The target is a MIP18 family-like domain-containing protein from Companilactobacillus: MDDKIMIIKNHLSEVIDPDMELDIINLGLIYDIELNQDICNIKMTMPTRSCQFGESITQNVIKAVEKIDFVSKCNLEMVWTPVWTKERMSKIARMTLGV

The starting design is a 79-residue minibinder: SEYDEFFRVYQKFVARHPQLVRRLARLIRRFRRVARRYPRGSRRYRYARALVRHTIRRIRIVKRNIARLRQILAALAAQ

Co-folded model of the target and the binder:
Amino acid sequence: MDDKIMIIKNHLSEVIDPDMELDIINLGLIYDIELNQDICNIKMTMPTRSCQFGESITQNVIKAVEKIDFVSKCNLEMVWTPVWTKERMSKIARMTLGV
Amino acid sequence: SEYDEFFRVYQKFVARHPQLVRRLARLIRRFRRVARRYPRGSRRYRYARALVRHTIRRIRIVKRNIARLRQILAALAAQ
Repeated sequence: MDDKIMIIKNHLSEVIDPDMELDIINLGLIYDIELNQDICNIKMTMPTRSCQFGESITQNVIKAVEKIDFVSKCNLEMVWTPVWTKERMSKIARMTLGV
Repeated sequence: SEYDEFFRVYQKFVARHPQLVRRLARLIRRFRRVARRYPRGSRRYRYARALVRHTIRRIRIVKRNIARLRQILAALAAQ
């Protein structure tokens, strides 16, 4: 189970927030990952509720997770509680962005 | 190591920069086609232009992130 969660996290790290150009794992946008057999349930947030142009970050999350051979379905829930703050960012993200 | 963690992120952005440049080239060609068919005030025209502008902004941010990561890597290597 822990190995599968790590694989899911590695795939999620390919998804880039287009406003910050950093991956959503380093930004601390993933609040929960649950794998129930072959169904992956993800809770995530955004730093703001902004309109996105072109490809959506949620579509990219689902694509990244559904590429995984042990995942048949990715369910994504956008959550806004607790409110995201910069404290959720990794050291890498904070140093790269200068915050 | 801490250097290795930052270097992996740096490598991802170095790879991402040319992908965004190629995307920009495609979006500029799309905008030119849209601009021939639709007037400047139309929704289709404005959206196509916004995609180009947004992609230019993303390229600037990627370049800034790469530059900052180089500085961080240099500082870590000097320790």

The site spans target loop residues P18 to L22 and F53, and helical residues K91, I92, M95 and T96. The binder meets it with two helices, the second supplying the contacts from Y47 onward. All structures and binding effects here are computed, not measured, and may be mistaken.

Q: What does R16H do in the binder's first helix?

A: It is predicted to be beneficial and is kept. R16 lies against target I16 and forms a salt bridge with E21, whereas histidine makes no lasting contact. Binder F6 gains target K91 and L69 gains I92, but other contacts disappear, so the reason is unclear.

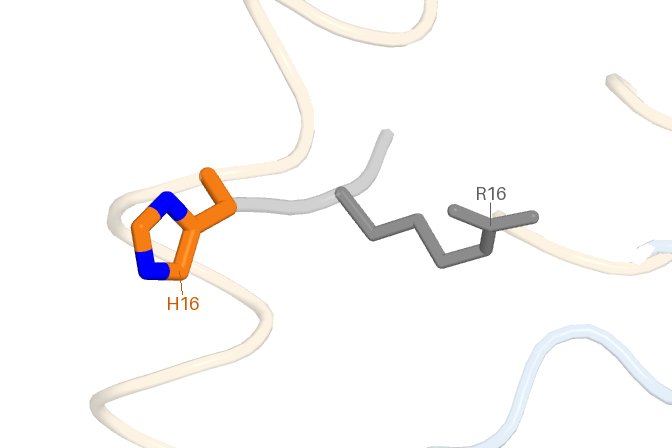
R16H, with the old binder laid onto the new pose and no target residue near enough to draw; close-ups show old side chains gray, new ones orange and target residues blue. Dashes in these pictures mark polar contacts in a single prediction; the discussion ignores those that don't recur across predictions.

Q: How does R68K fare in the second helix?

A: The prediction is neutral, so R68 stays. Arginine touches target T96 and hydrogen-bonds to the M95 backbone. Lysine loses the bond but touches both residues, suggesting that another long, positive side chain can serve.

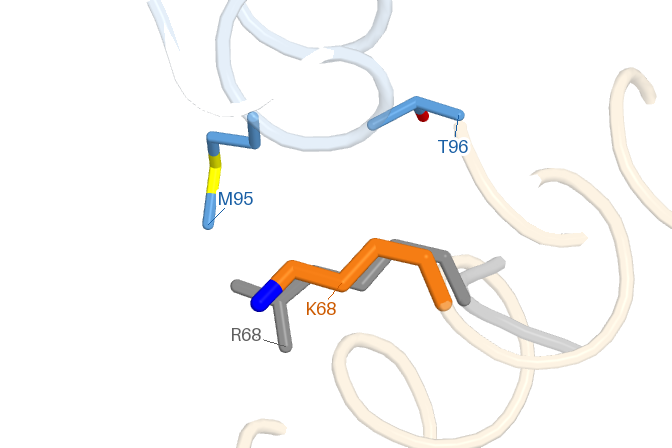
R68K with target M95 and T96.

Q: What about E2M together with F6Y?

A: The pair is predicted to bind far worse and is dropped. Binder E2 forms a salt bridge with target K91, while F6 rests against K91 and I92. The variant cannot be placed reliably, and either the lost charge or the added hydroxyl could be responsible.

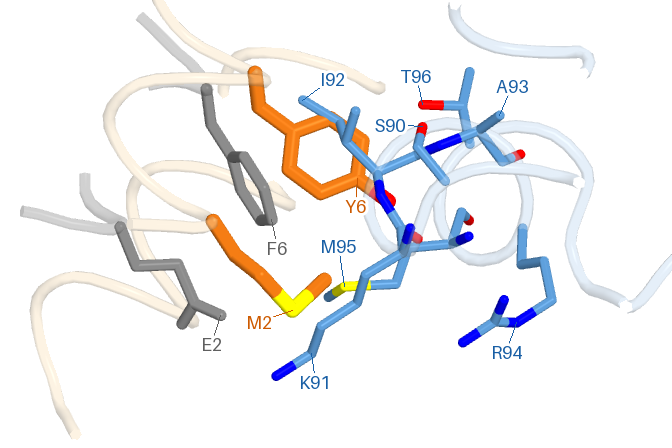
E2M and F6Y laid onto the earlier pose, with target S90 to T96.

Q: What happens with I72L?

A: It is predicted to be strongly deleterious and is discarded. Binder I72 contacts target M95, and leucine leaves the binding arrangement uncertain. Both are equally large and hydrophobic, so branching may matter.

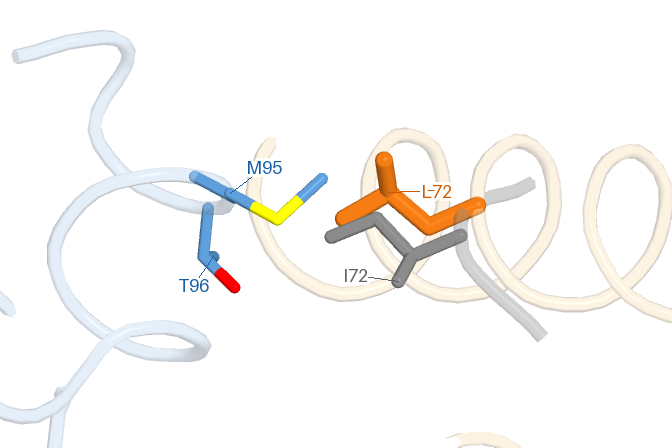
I72L with target M95 and T96.

Q: What follows from combining A15R and V62A?

A: Predicted binding is better, and both carry forward. Position 15 has no steady target contact before or after, while alanine at 62 still meets target E21. A smaller side chain may fit more easily there, but neither mutation can be credited alone.

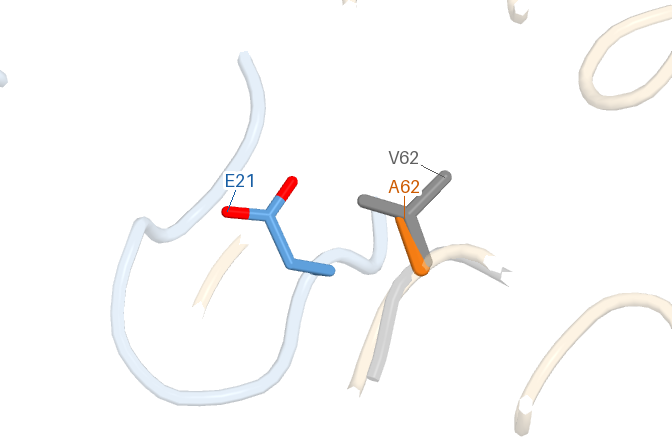
V62A with target E21.

Q: How does N65Y compare with the best design so far?

A: It is predicted to bind far worse, so N65 remains. Asparagine hydrogen-bonds to the backbone of target M20 and E21 and touches T96. Tyrosine yields no dependable pose, perhaps because its ring cannot reproduce the small amide's bonds.

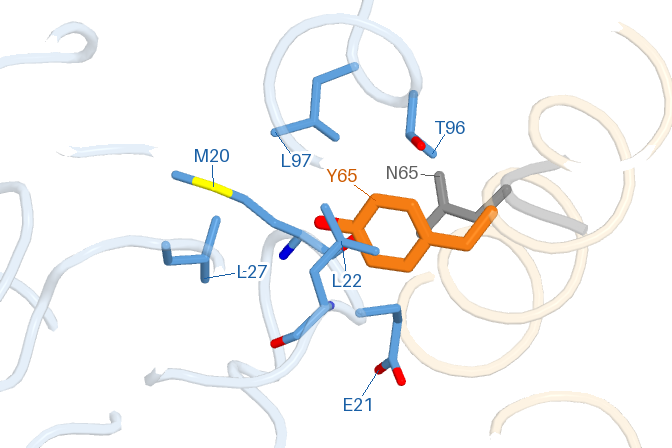
N65Y laid onto the earlier pose, with target M20, E21, L22, L27, T96 and L97.

Q: And R64L with R68L?

A: A strongly deleterious prediction rules the pair out. Binder R64 only grazes target L97, while R68 now touches T96 and hydrogen-bonds to the T96 and L97 backbone. Leucine side chains cannot donate such bonds, and the variant's placement is uncertain. The two effects cannot be separated.

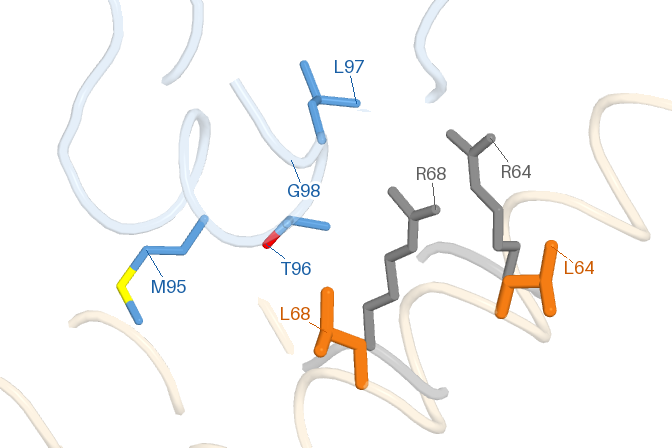
R64L and R68L laid onto the earlier pose, with target M95 to G98.

Q: What do H54Y and A62G do together?

A: They are predicted to be neutral and are not adopted. Like histidine, Y54 meets target F53, and it adds contact with P18 and a hydrogen bond to D19. Glycine nearly loses touch with E21, and binder K12 loses a salt bridge with target D23. Gains and losses may cancel.

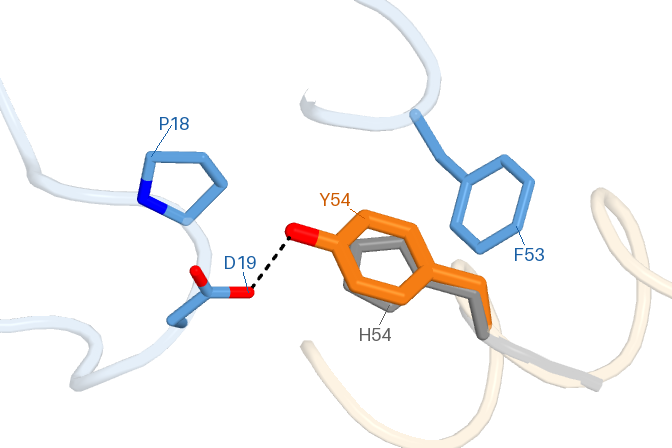
H54Y with target P18, D19 and F53.

Q: What is the effect of I61V?

A: This variant is predicted to bind better and becomes the best design so far. Valine keeps the contact with target E21, while binder H54 gains a hydrogen bond to target D19 and R57 gains one to its backbone. Removing a methyl group may let the helix settle against this loop.

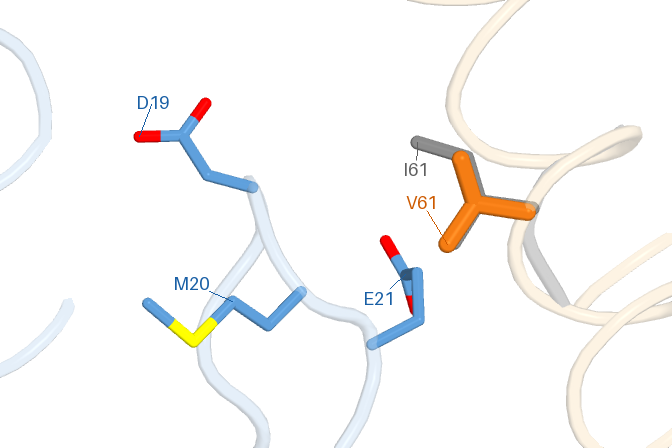
I61V with target D19, M20 and E21.

Q: Where does I72M lead?

A: To far worse predicted binding, so I72 stays. Isoleucine now touches target I92 and M95, whereas methionine touches M95 and T96. Binder F6 also loses target K91, though other contacts form. Taken with I72L, this suggests that isoleucine's shape matters beyond its hydrophobicity.

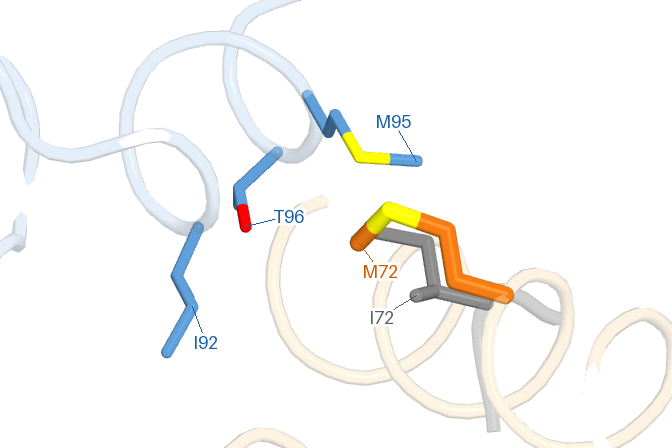
I72M with target I92, M95 and T96.

Q: What does N65I do?

A: It is predicted to be strongly deleterious and is set aside. Isoleucine touches target E21, L22, T96 and L97, but gives up the backbone hydrogen bonds to M20 and E21. Burying those polar groups without a partner is probably costly, which would also fit N65Y.

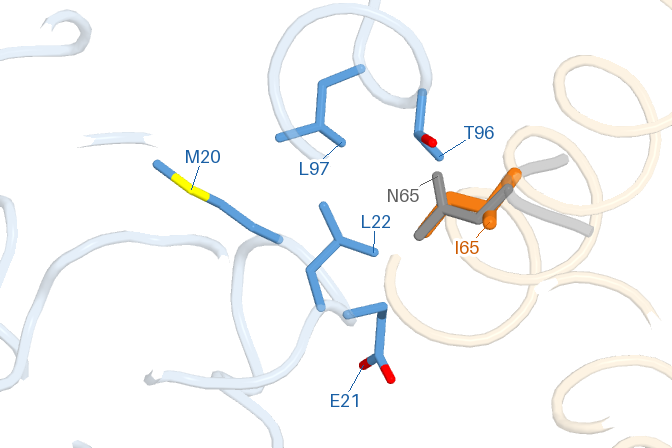
N65I with target M20, E21, L22, T96 and L97.

Q: How does L69S turn out?

A: Far worse binding is predicted, and serine is not kept. Binder L69 sits against target I92, while the variant finds no trustworthy pose. A small polar side chain probably leaves this hydrophobic surface poorly covered.

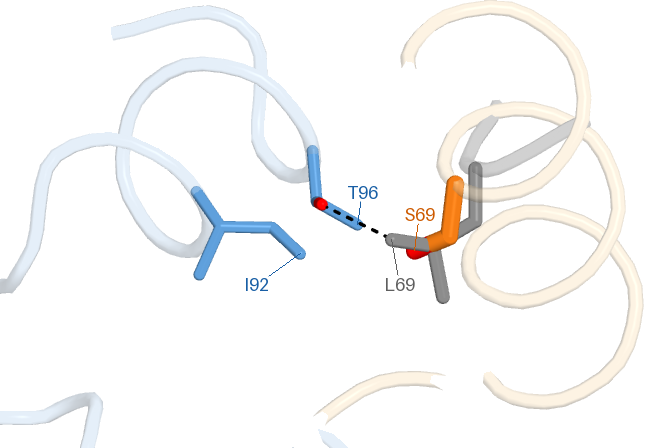
L69S with target I92 and T96.

Q: What comes of R58M?

A: The predicted effect is strongly deleterious, so arginine remains. Binder R58 lies along target P18 and E21 and forms a salt bridge with E21. Methionine is long but uncharged, and its variant cannot be positioned reliably, suggesting that the charge matters.

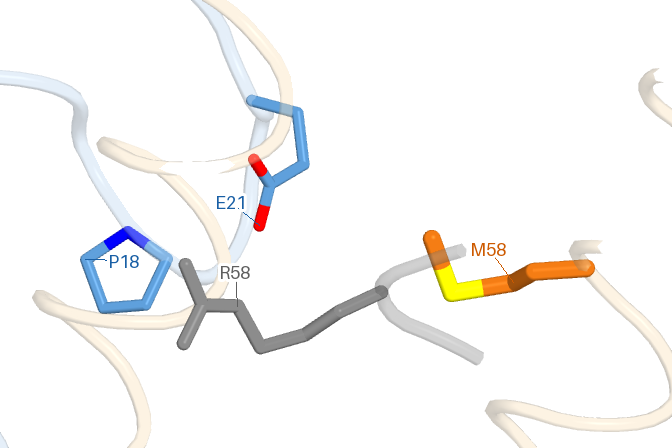
R58M laid onto the earlier pose, with target P18 and E21.

Q: What about A62M?

A: It is predicted to bind worse, and A62 stays. Both side chains meet target E21, but binder H54 loses its hydrogen bond to target D19. Extra bulk may nudge the helix away from the loop.

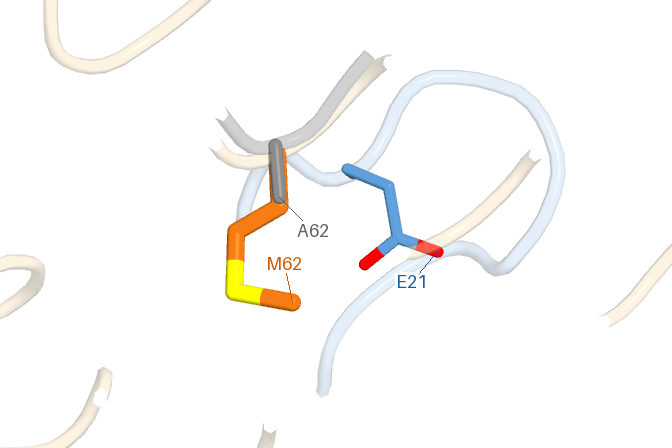
A62M with target E21.

Q: Back in the first helix, what does V9L do?

A: It is predicted to be deleterious and is dropped. Valine only brushes target N26 and I92, while leucine presses against I92. Some contacts form elsewhere, but binder L69 loses target I92, F6 loses K91, and H54 loses its bond to D19. Leucine may be displacing its neighbours.

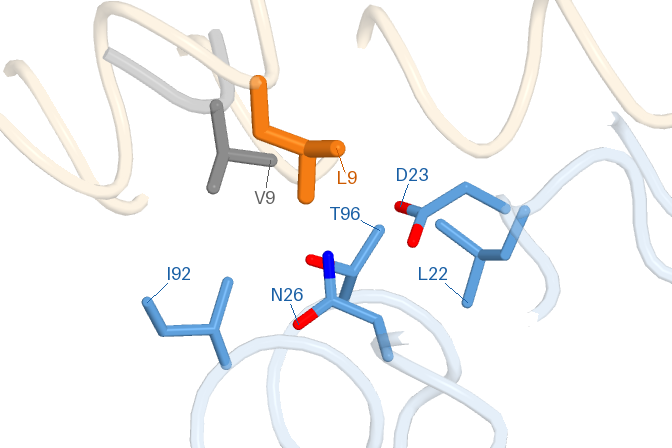
V9L with target L22, D23, N26, I92 and T96.

Q: How does L69I fare?

A: The mutation is predicted to be beneficial and carries forward. Isoleucine keeps target I92 and adds T96. Binder V9 now sits against I92, and K12 and F13 against target D23, although the bond from H54 to D19 is lost. Branching nearer the backbone seems to suit this surface.

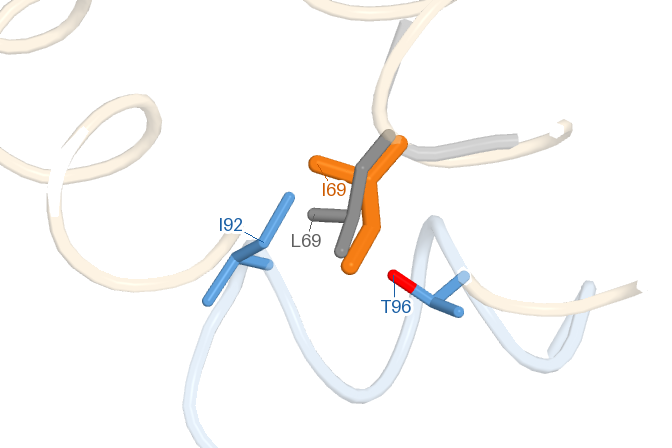
L69I with target I92 and T96.

Q: What happens with E2D?

A: Predicted binding is far worse, so E2 remains. Aspartate keeps the salt bridge with target K91, yet those from binder K12 to target D23 and from R15 to E14 vanish. The shorter side chain may shift the first helix to reach K91, though that is only an inference.

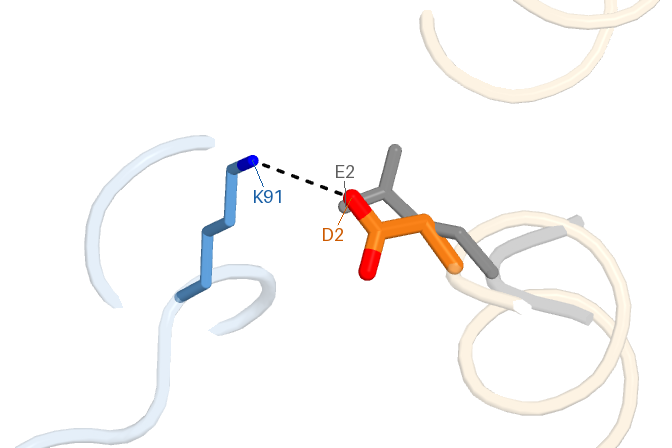
E2D with target K91.

The best design overall carries A15R, R16H, I61V, A62 in place of V62, and L69I. It has a confidently modelled interface and is predicted to bind far better than the start: SEYDEFFRVYQKFVRHHPQLVRRLARLIRRFRRVARRYPRGSRRYRYARALVRHTIRRIRVAKRNIARIRQILAALAAQ

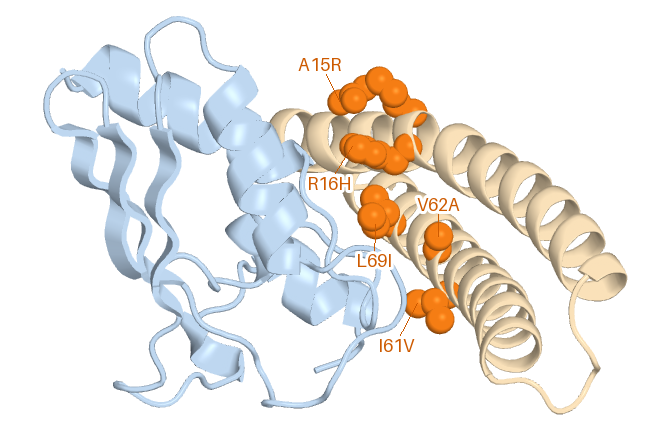
The whole final complex, with the target pale blue, the binder pale orange and side chains that differ from the start as orange spheres.

What, then, does this target want? Around its I92, M95 and T96, the predictions favor precisely shaped hydrophobic side chains: isoleucine at binder positions 69 and 72, with valine at 9 and F6 alongside. They favor glutamate at 2 for target K91, and arginine or lysine at 68.

At the target's M20 and E21, they favor binder N65 for backbone hydrogen bonds, R58 for a salt bridge, and compact residues at 61 and 62. In the final model, binder Y47, A50, L51 and H54 surround target F53, K12 pairs with D23, and R15 and H16 engage E14, though most of these contacts are not tested individually.

The predictions argue against hydrophobic replacements at 58 and 65, serine at 69, extra bulk at 9 or 62, and even the seemingly mild swaps E2D and I72L.